The target is a phosphotyrosine protein phosphatase I domain-containing protein from Bacillaceae.

Target sequence: MTNVLFVCTGNTCRSPMAEALFRHLCDIDSVDVRSAGVFAVDGSNASHHAIEALKEKGIECIHQSSSLTNELVEWATVILTMTNNHKQAVIDLYPHVGRKTFTLSEYVGEENGEKRDISDPFGGTLAMYRQTLSDLQELIQQLVKKLQK

Starting minibinder sequence: SAEEVRVFQRLLVRAYRIARRRGVESSRASLTAAYEAFVASLEGDDRAFLESLGERGKRRFVRVLQVGIDDQ

Predicted complex (target, then binder):
């Protein structure tokens, strides 16, 4: 059983898009997915641009934001952060999860030698959300392939 | 403890929202000053909790706060 937790700042932009993409692309019965934010307040909707960008790809996003909690980090078998700074924040809050906490980019094994953080589209245009979603889709396709092995 | 992390994170979210609203710069000095002002604005158990963490806890709080501010 693999429990994937995506983490960003507010859980209204990047990590909801990552969760929705993963849920859409992954059909492995033994895998589950959630998302959370280090600075999230529970119960907010995803950004309307995030919902619209997903809808353009035929993906429905029904989302309520979640704070990162001890219960969620214990539930997770792997924690995948949008940025290296988020990775450090997760480990600062929950030191015992360091061995299962990675940036998404580093976990899927991008071989360029540099980690690539996922840009925050917050406050930006639909076009910026589309680009962020495209970047996430590329990485999440690699993630699904990795989890199938 | 799990309860202490919950309190830490709740206060961290509150400090983050205040710092963001006020446009606090992402420097160690500015965020340390924002932390000190935040603690001074607290009363009771919340203030006592943060004060009890010492210098190590203060540095941890400021470091995580900086992550949120930098992510804008």
């Amino acid at each position: 059983m693999t429990n994937v937790l995506f983490v960003c700042t507010g859980n209204t932009c990047r990590s909801p898009m990552a969760e929705a993409l993963f849920r859409h692309l992954c059909d492995i019965d033994s895998v589950d997915v959630r998302s959370a934010g280090v600075f999230a307040v529970d119960g907010s909707n995803a950004s309307h641009h995030a919902i619209e960008a997903l809808k353009e790809k035929g993906i429905e996003c029904i989302h309520q934001s979640s704070s990162l909690t001890n219960e969620l980090v214990e539930w997770a078998t792997v924690i995948l952060t949008m940025t290296n700074n988020h990775k450090q924040a997760v480990i600062d809050l929950y030191p015992h999860v360091g061995r299962k906490t990675f940036t998404l980019s580093e976990y899927v094994g991008e071989e360029n030698g540099e980690k690539r953080d996922i840009s925050d589209p917050f406050g930006g245009t639909l076009a910026m959300y589309r680009q962020t979603l495209s970047d996430l889709q590329e990485l999440i396709q690699q993630l699904v392939k990795k989890l199938q092995k | 403890s799990a309860e202490e992390v919950r309190v830490f994170q709740r206060l961290l979210v509150r400090a983050y929202r205040i710092a963001r609203r006020r446009g606090v710069e992402s420097s160690r000095a500015s965020l340390t000053a924002a932390y000190e002002a935040f603690v001074a604005s607290l009363e009771g158990d919340d203030r006592a909790f943060l004060e009890s963490l010492g210098e190590r806890g203060k540095r941890r709080f400021v470091r995580v706060l900086q992550v949120g501010i930098d992510d804008q």

All structures and binding outcomes here are predictions from modeled target–binder complexes, not measurements.

The first trial makes two substitutions in the binder's helix 1: glutamine 9 to valine and arginine 17 to phenylalanine. Gln9 hydrogen-bonds to target Tyr94 and the backbone of Val38 and Leu68, while Arg17 grazes target Val41. Predicted affinity is higher, and this becomes the running best. Val9 only brushes target Leu68, Leu93 and Tyr94, Phe17 settles against Val41, and binder Arg20 leaves target Phe122. Added nonpolar contact may outweigh the lost hydrogen bonds, though neither substitution can be credited alone.

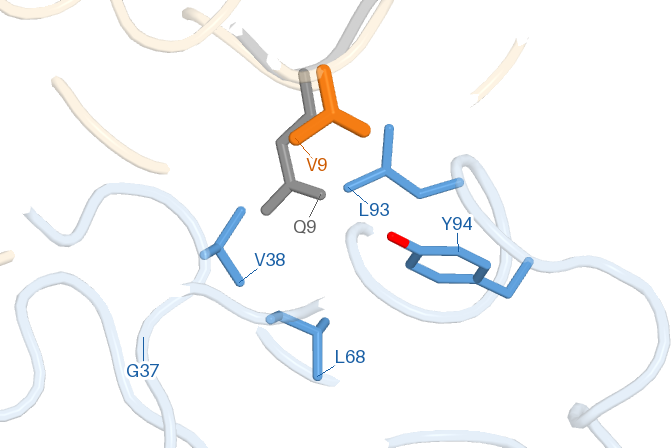
Glutamine 9 to valine, with the old side chain gray, the new one orange, and target Gly37, Val38, Leu68, Leu93 and Tyr94 blue. Dashes in these pictures mark polar contacts in a single prediction; only those that persist from model to model count as bonds in the text.

Trial 2 changes tyrosine 16 to arginine in helix 1 and arginine 60 to glycine in helix 4. Tyr16 rests on target Phe39, and Arg60 hydrogen-bonds to the target backbone at Asp92 and Leu93. Predicted affinity is far lower. Arg16 still meets Phe39, but Gly60 contacts nothing consistently, and despite new contacts at the binder's ends, packing against target Val41, His86 and Leu93 is lost. Losing the aromatic ring, losing the hydrogen bonds or placing flexible glycine in a helix could each contribute.

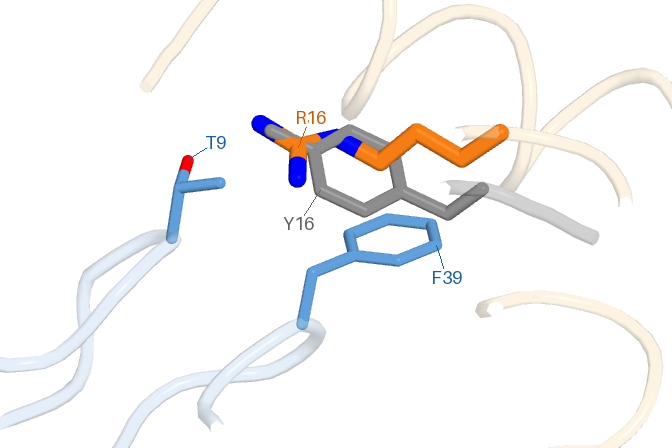
Tyrosine 16 to arginine, beside target Thr9 and Phe39.

Next comes valine 9 to tryptophan, where the valine lightly contacts target Leu68, Leu93 and Tyr94. The result is a much lower predicted affinity. The binder cannot be placed reliably, so there are no new contacts to read; the bulky ring plausibly does not fit.

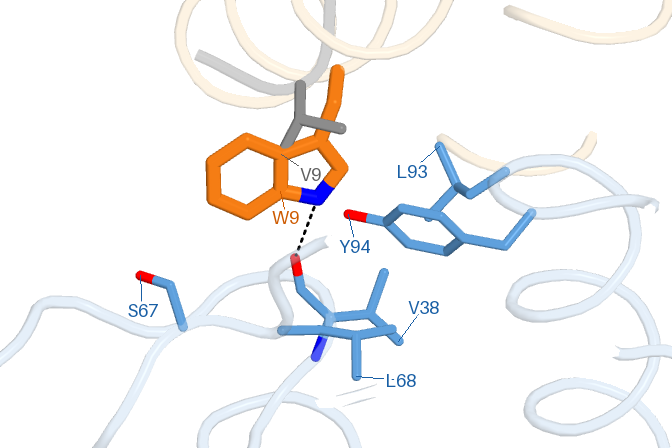
Valine 9 to tryptophan, among target Val38, Ser67, Leu68, Leu93 and Tyr94.

Trial 4 pairs valine 67 to leucine with glycine 68 to phenylalanine in helix 4. Val67 sits against target Asn85, His86 and Ala89, and Gly68 skims target Thr9 and Phe39. Predicted affinity falls far below that of the running best. Leu67 now meets Asn85 and Gln88, Phe68 lies against Phe39, Asn85, His86 and Ala89, and binder Val64 loses target Asp92 and Leu93. The combined bulk may push helix 4 out of position.

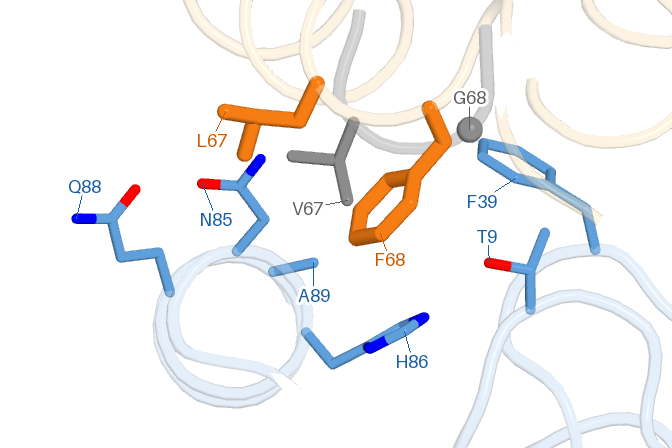
Valine 67 to leucine and glycine 68 to phenylalanine, with target Thr9, Phe39, Asn85, His86, Gln88 and Ala89.

In trial 5, the substitution is valine 13 to aspartate, at a helix 1 position that leans on target Phe39. Predicted affinity is far lower, and no dependable bound arrangement emerges. Aspartate is a poor helix former, and its short, negatively charged side chain probably suits the aromatic neighbor badly.

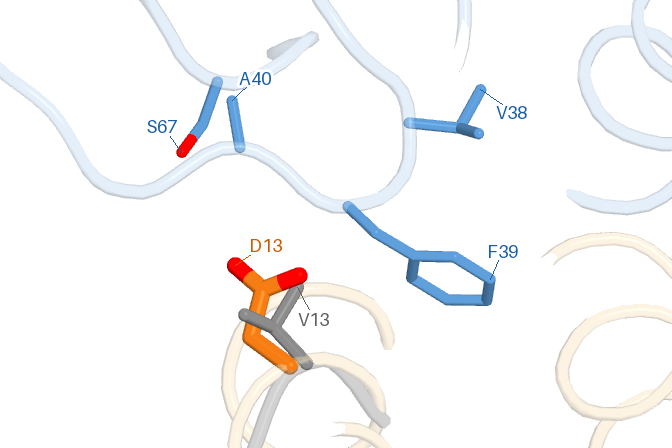
Valine 13 to aspartate, near target Val38, Phe39, Ala40 and Ser67.

Trial 6 changes valine 67 to histidine, again replacing the side chain that faces target Asn85, His86 and Ala89. This gives much lower predicted affinity. His67 hydrogen-bonds to Asn85 and contacts Gln88 and Ala89 but, like the earlier leucine, gives up His86. A compact fit against this target helix seems to matter more than an added hydrogen bond.

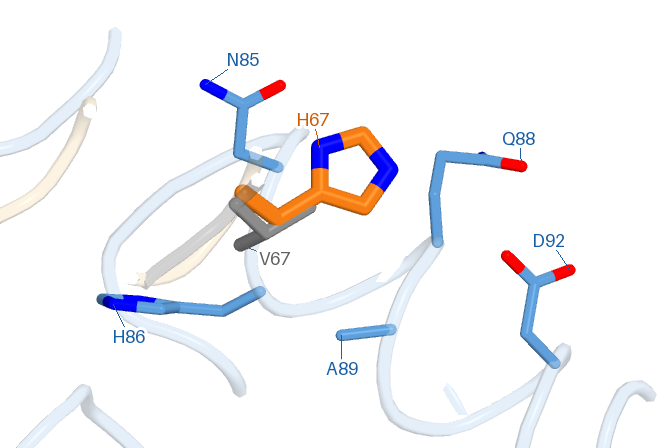
Valine 67 to histidine, with target Asn85, His86, Gln88, Ala89 and Asp92.

The seventh trial, valine 13 to leucine, revisits a contact with target Phe39. Predicted affinity is essentially unchanged, so the running best keeps valine. Leu13 rests on the same ring, suggesting room for a somewhat larger nonpolar side chain but no reward for it.

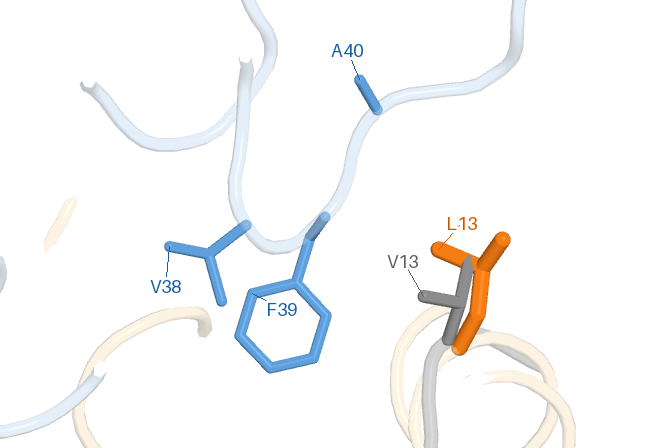
Valine 13 to leucine, beside target Val38, Phe39 and Ala40.

Trial 8 changes glutamine 72 to proline in the binder's terminal loop. Gln72 lies against target Phe122, and its backbone hydrogen-bonds to target Arg14 and Asp120. Predicted affinity comes out higher, and proline joins the running best. Pro72 keeps Phe122 without those hydrogen bonds. Binder Asp71 now presses against Asp120 and bonds to target Thr9 through its backbone instead of its side chain, while binder Val9 closes onto target Leu93. Proline's restricted backbone may steady the tail in a useful shape.

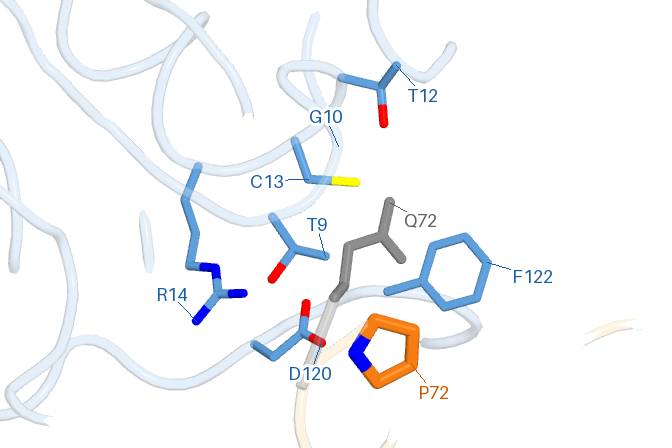
Glutamine 72 to proline, with target residues including Thr9, Arg14, Asp120 and Phe122.

Trial 9 combines valine 5 to asparagine in helix 1 with valine 64 to alanine in helix 4. Val5 touches target Tyr94, while Val64 nestles among target Phe39, Ala89, Asp92 and Leu93. The pair has far lower predicted affinity. Asn5 hydrogen-bonds to the Leu93 backbone, Ala64 only just reaches Phe39, and binder Val9 slips off Leu93. Lost nonpolar packing is the likely cause, but this trial cannot separate the substitutions.

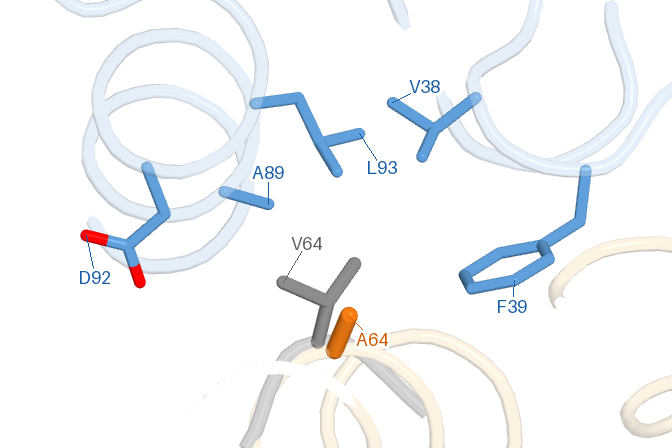
Valine 64 to alanine, among target Val38, Phe39, Ala89, Asp92 and Leu93.

Trial 10 makes valine 64 to alanine alone, trimming the side chain that meets target Phe39, Ala89, Asp92 and Leu93. Predicted affinity is again far lower, so this substitution suffices for a large loss. Ala64 retains only a faint contact with Phe39, and binder Arg60 loses its bond to Leu93. Removing two methyl groups probably leaves a gap between the target's loop and helix.

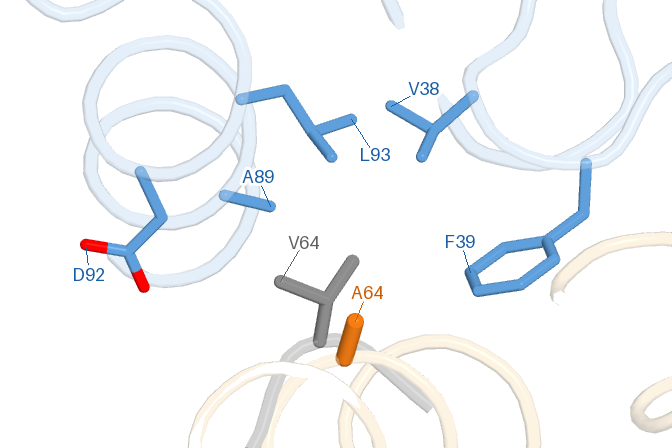
Valine 64 to alanine, facing target Val38, Phe39, Ala89, Asp92 and Leu93.

In trial 11, valine 13 to lysine once more replaces a partner of target Phe39. Predicted affinity holds about level, and the running best stands. Lys13 hydrogen-bonds to target Ser67 and the Ala40 backbone, while binder Val9 and Arg60 lose their contacts with target Leu93. Unlike aspartate, lysine may be long enough to carry its charge out to polar partners.

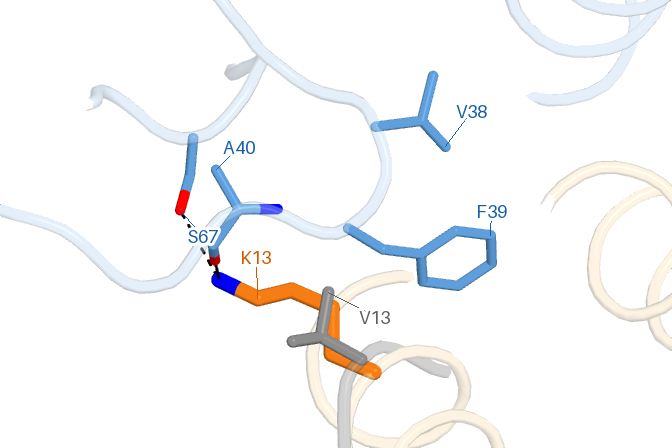
Valine 13 to lysine, near target Val38, Phe39, Ala40 and Ser67.

Trial 12 changes arginine 28 to glutamine in helix 2, where the arginine has no lasting contact with the target. There is no real change in predicted affinity, and the substitution is not kept. Gln28 also stays clear of the target, which likely explains the result.

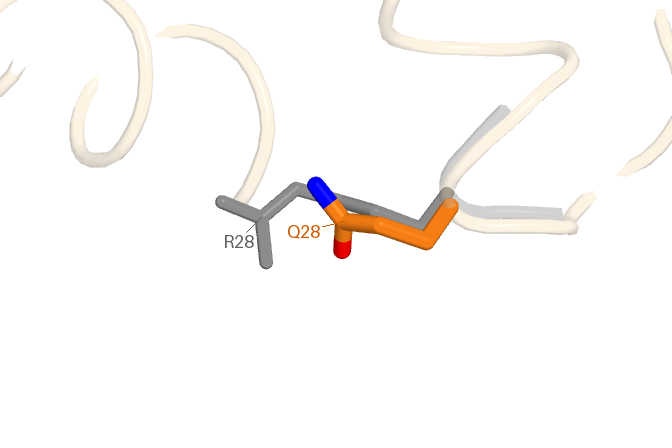
Arginine 28 to glutamine, with no target residue close enough to draw.

Trial 13, valine 7 to threonine, alters a helix 1 residue that does not engage the target. Predicted affinity stays much the same, and valine remains. Thr7 finds no target partner either. Binder Arg60 loses its bond to the backbone of target Leu93, apparently at little cost.

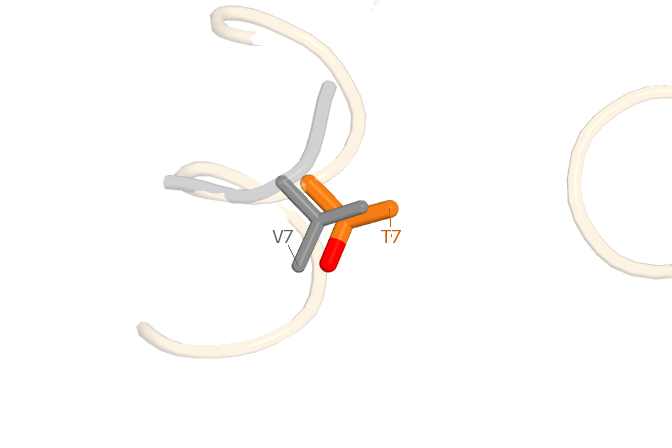
Valine 7 to threonine, with no target residue nearby.

Trial 14 joins arginine 59 to glutamine with valine 64 to alanine, both in helix 4. Arg59 has no regular target partner, whereas Val64 contacts target Phe39, Ala89, Asp92 and Leu93. Predicted affinity is much lower. Gln59 remains unengaged, Ala64 merely grazes Phe39, and binder Arg60 and Val67 lose target Leu93 and His86, respectively. Given trial 10, the alanine is probably enough to account for the drop.

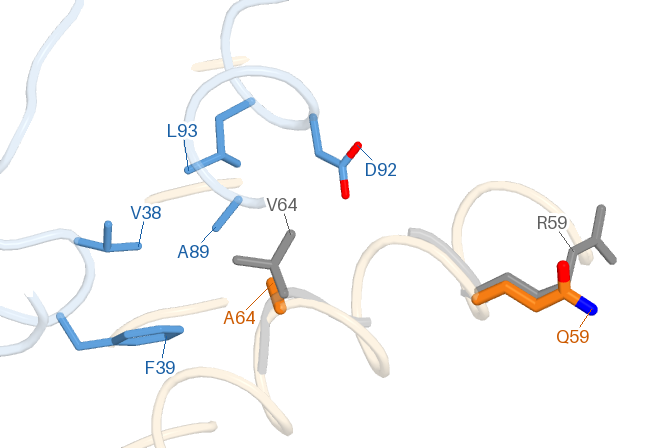
Valine 64 to alanine and arginine 59 to glutamine, with target Val38, Phe39, Ala89, Asp92 and Leu93.

Trial 15 changes alanine 2 to glutamate at the start of helix 1, where the alanine brushes target Asn70. Predicted affinity is about equal, leaving the running best in place. Glu2 lies against Asn70 and hydrogen-bonds to it through its own backbone, but repulsion from nearby target Glu71 may cancel the benefit.

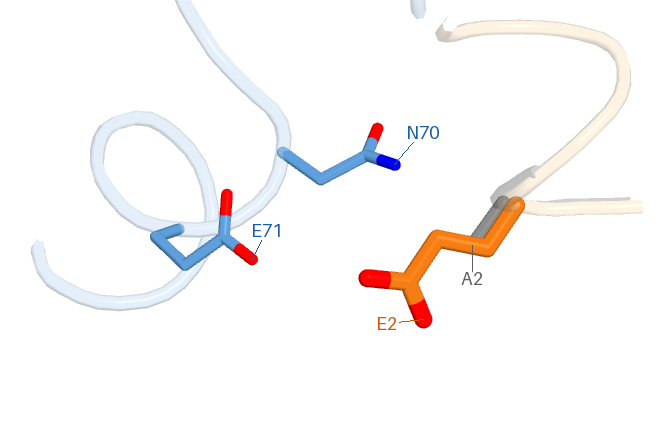
Alanine 2 to glutamate, beside target Asn70 and Glu71.

Trial 16 pairs valine 5 to asparagine with arginine 56 to aspartate. Val5 rests on target Tyr94, and Arg56, in helix 4, makes no persistent target contact. Predicted affinity hardly moves, and neither substitution is carried forward. Asn5 again bonds to the backbone of target Leu93, Asp56 stays unengaged, and binder Val9 and Arg60 lose their Leu93 contacts. The new bond may offset the lost packing, which further points to Ala64 as the problem in trial 9.

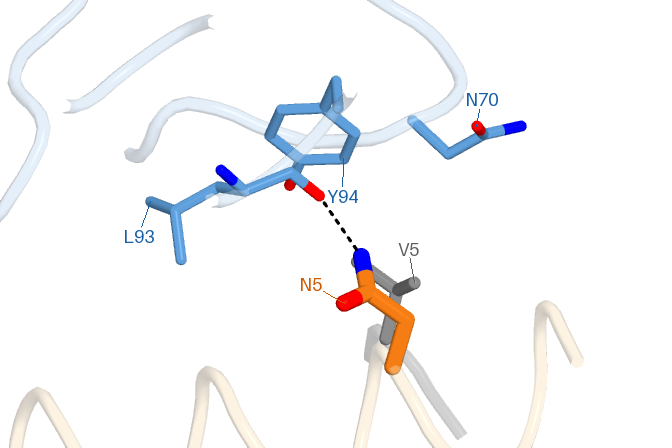
Valine 5 to asparagine, near target Asn70, Leu93 and Tyr94.

The best design overall carries glutamine 9 to valine, arginine 17 to phenylalanine and glutamine 72 to proline. Its predicted affinity is far higher than the starting design's, and its interface is modeled with confidence.

Final sequence: SAEEVRVFVRLLVRAYFIARRRGVESSRASLTAAYEAFVASLEGDDRAFLESLGERGKRRFVRVLQVGIDDP

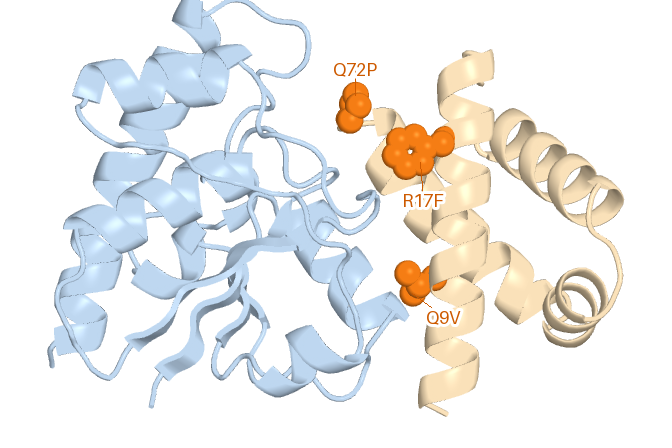
The whole final complex, with the target pale blue, the binder pale orange and the side chains that differ from the start as orange spheres.

Against this target, the predictions favor closely fitted nonpolar side chains on two binder helices. On helix 4, they favor valine at position 64, bridging target Phe39, Ala89, Asp92 and Leu93, and a compact valine at 67, against target Asn85, His86 and Ala89. Binder Arg60 and Arg63 flank this patch, meeting target Asp92 with a hydrogen bond to its backbone and a salt bridge, respectively. On helix 1, Leu12, Val13 and Tyr16 surround target Phe39, while Val5, Phe8 and Val9 cover target Leu93 and Tyr94. A small nonpolar residue at 9 and an aromatic at 17, over target Val41, are favored as a pair. In the tail, Asp71 forms a salt bridge with target Arg14, and proline is favored at 72, against target Phe122.

The predictions tolerate leucine or lysine at binder position 13, and are largely indifferent to the substitutions tried at 2, 5, 7, 28 and 56. They argue against shrinking 64, enlarging 67 alone or with 68, placing tryptophan at 9 or aspartate at 13, and giving up Tyr16 and Arg60 together.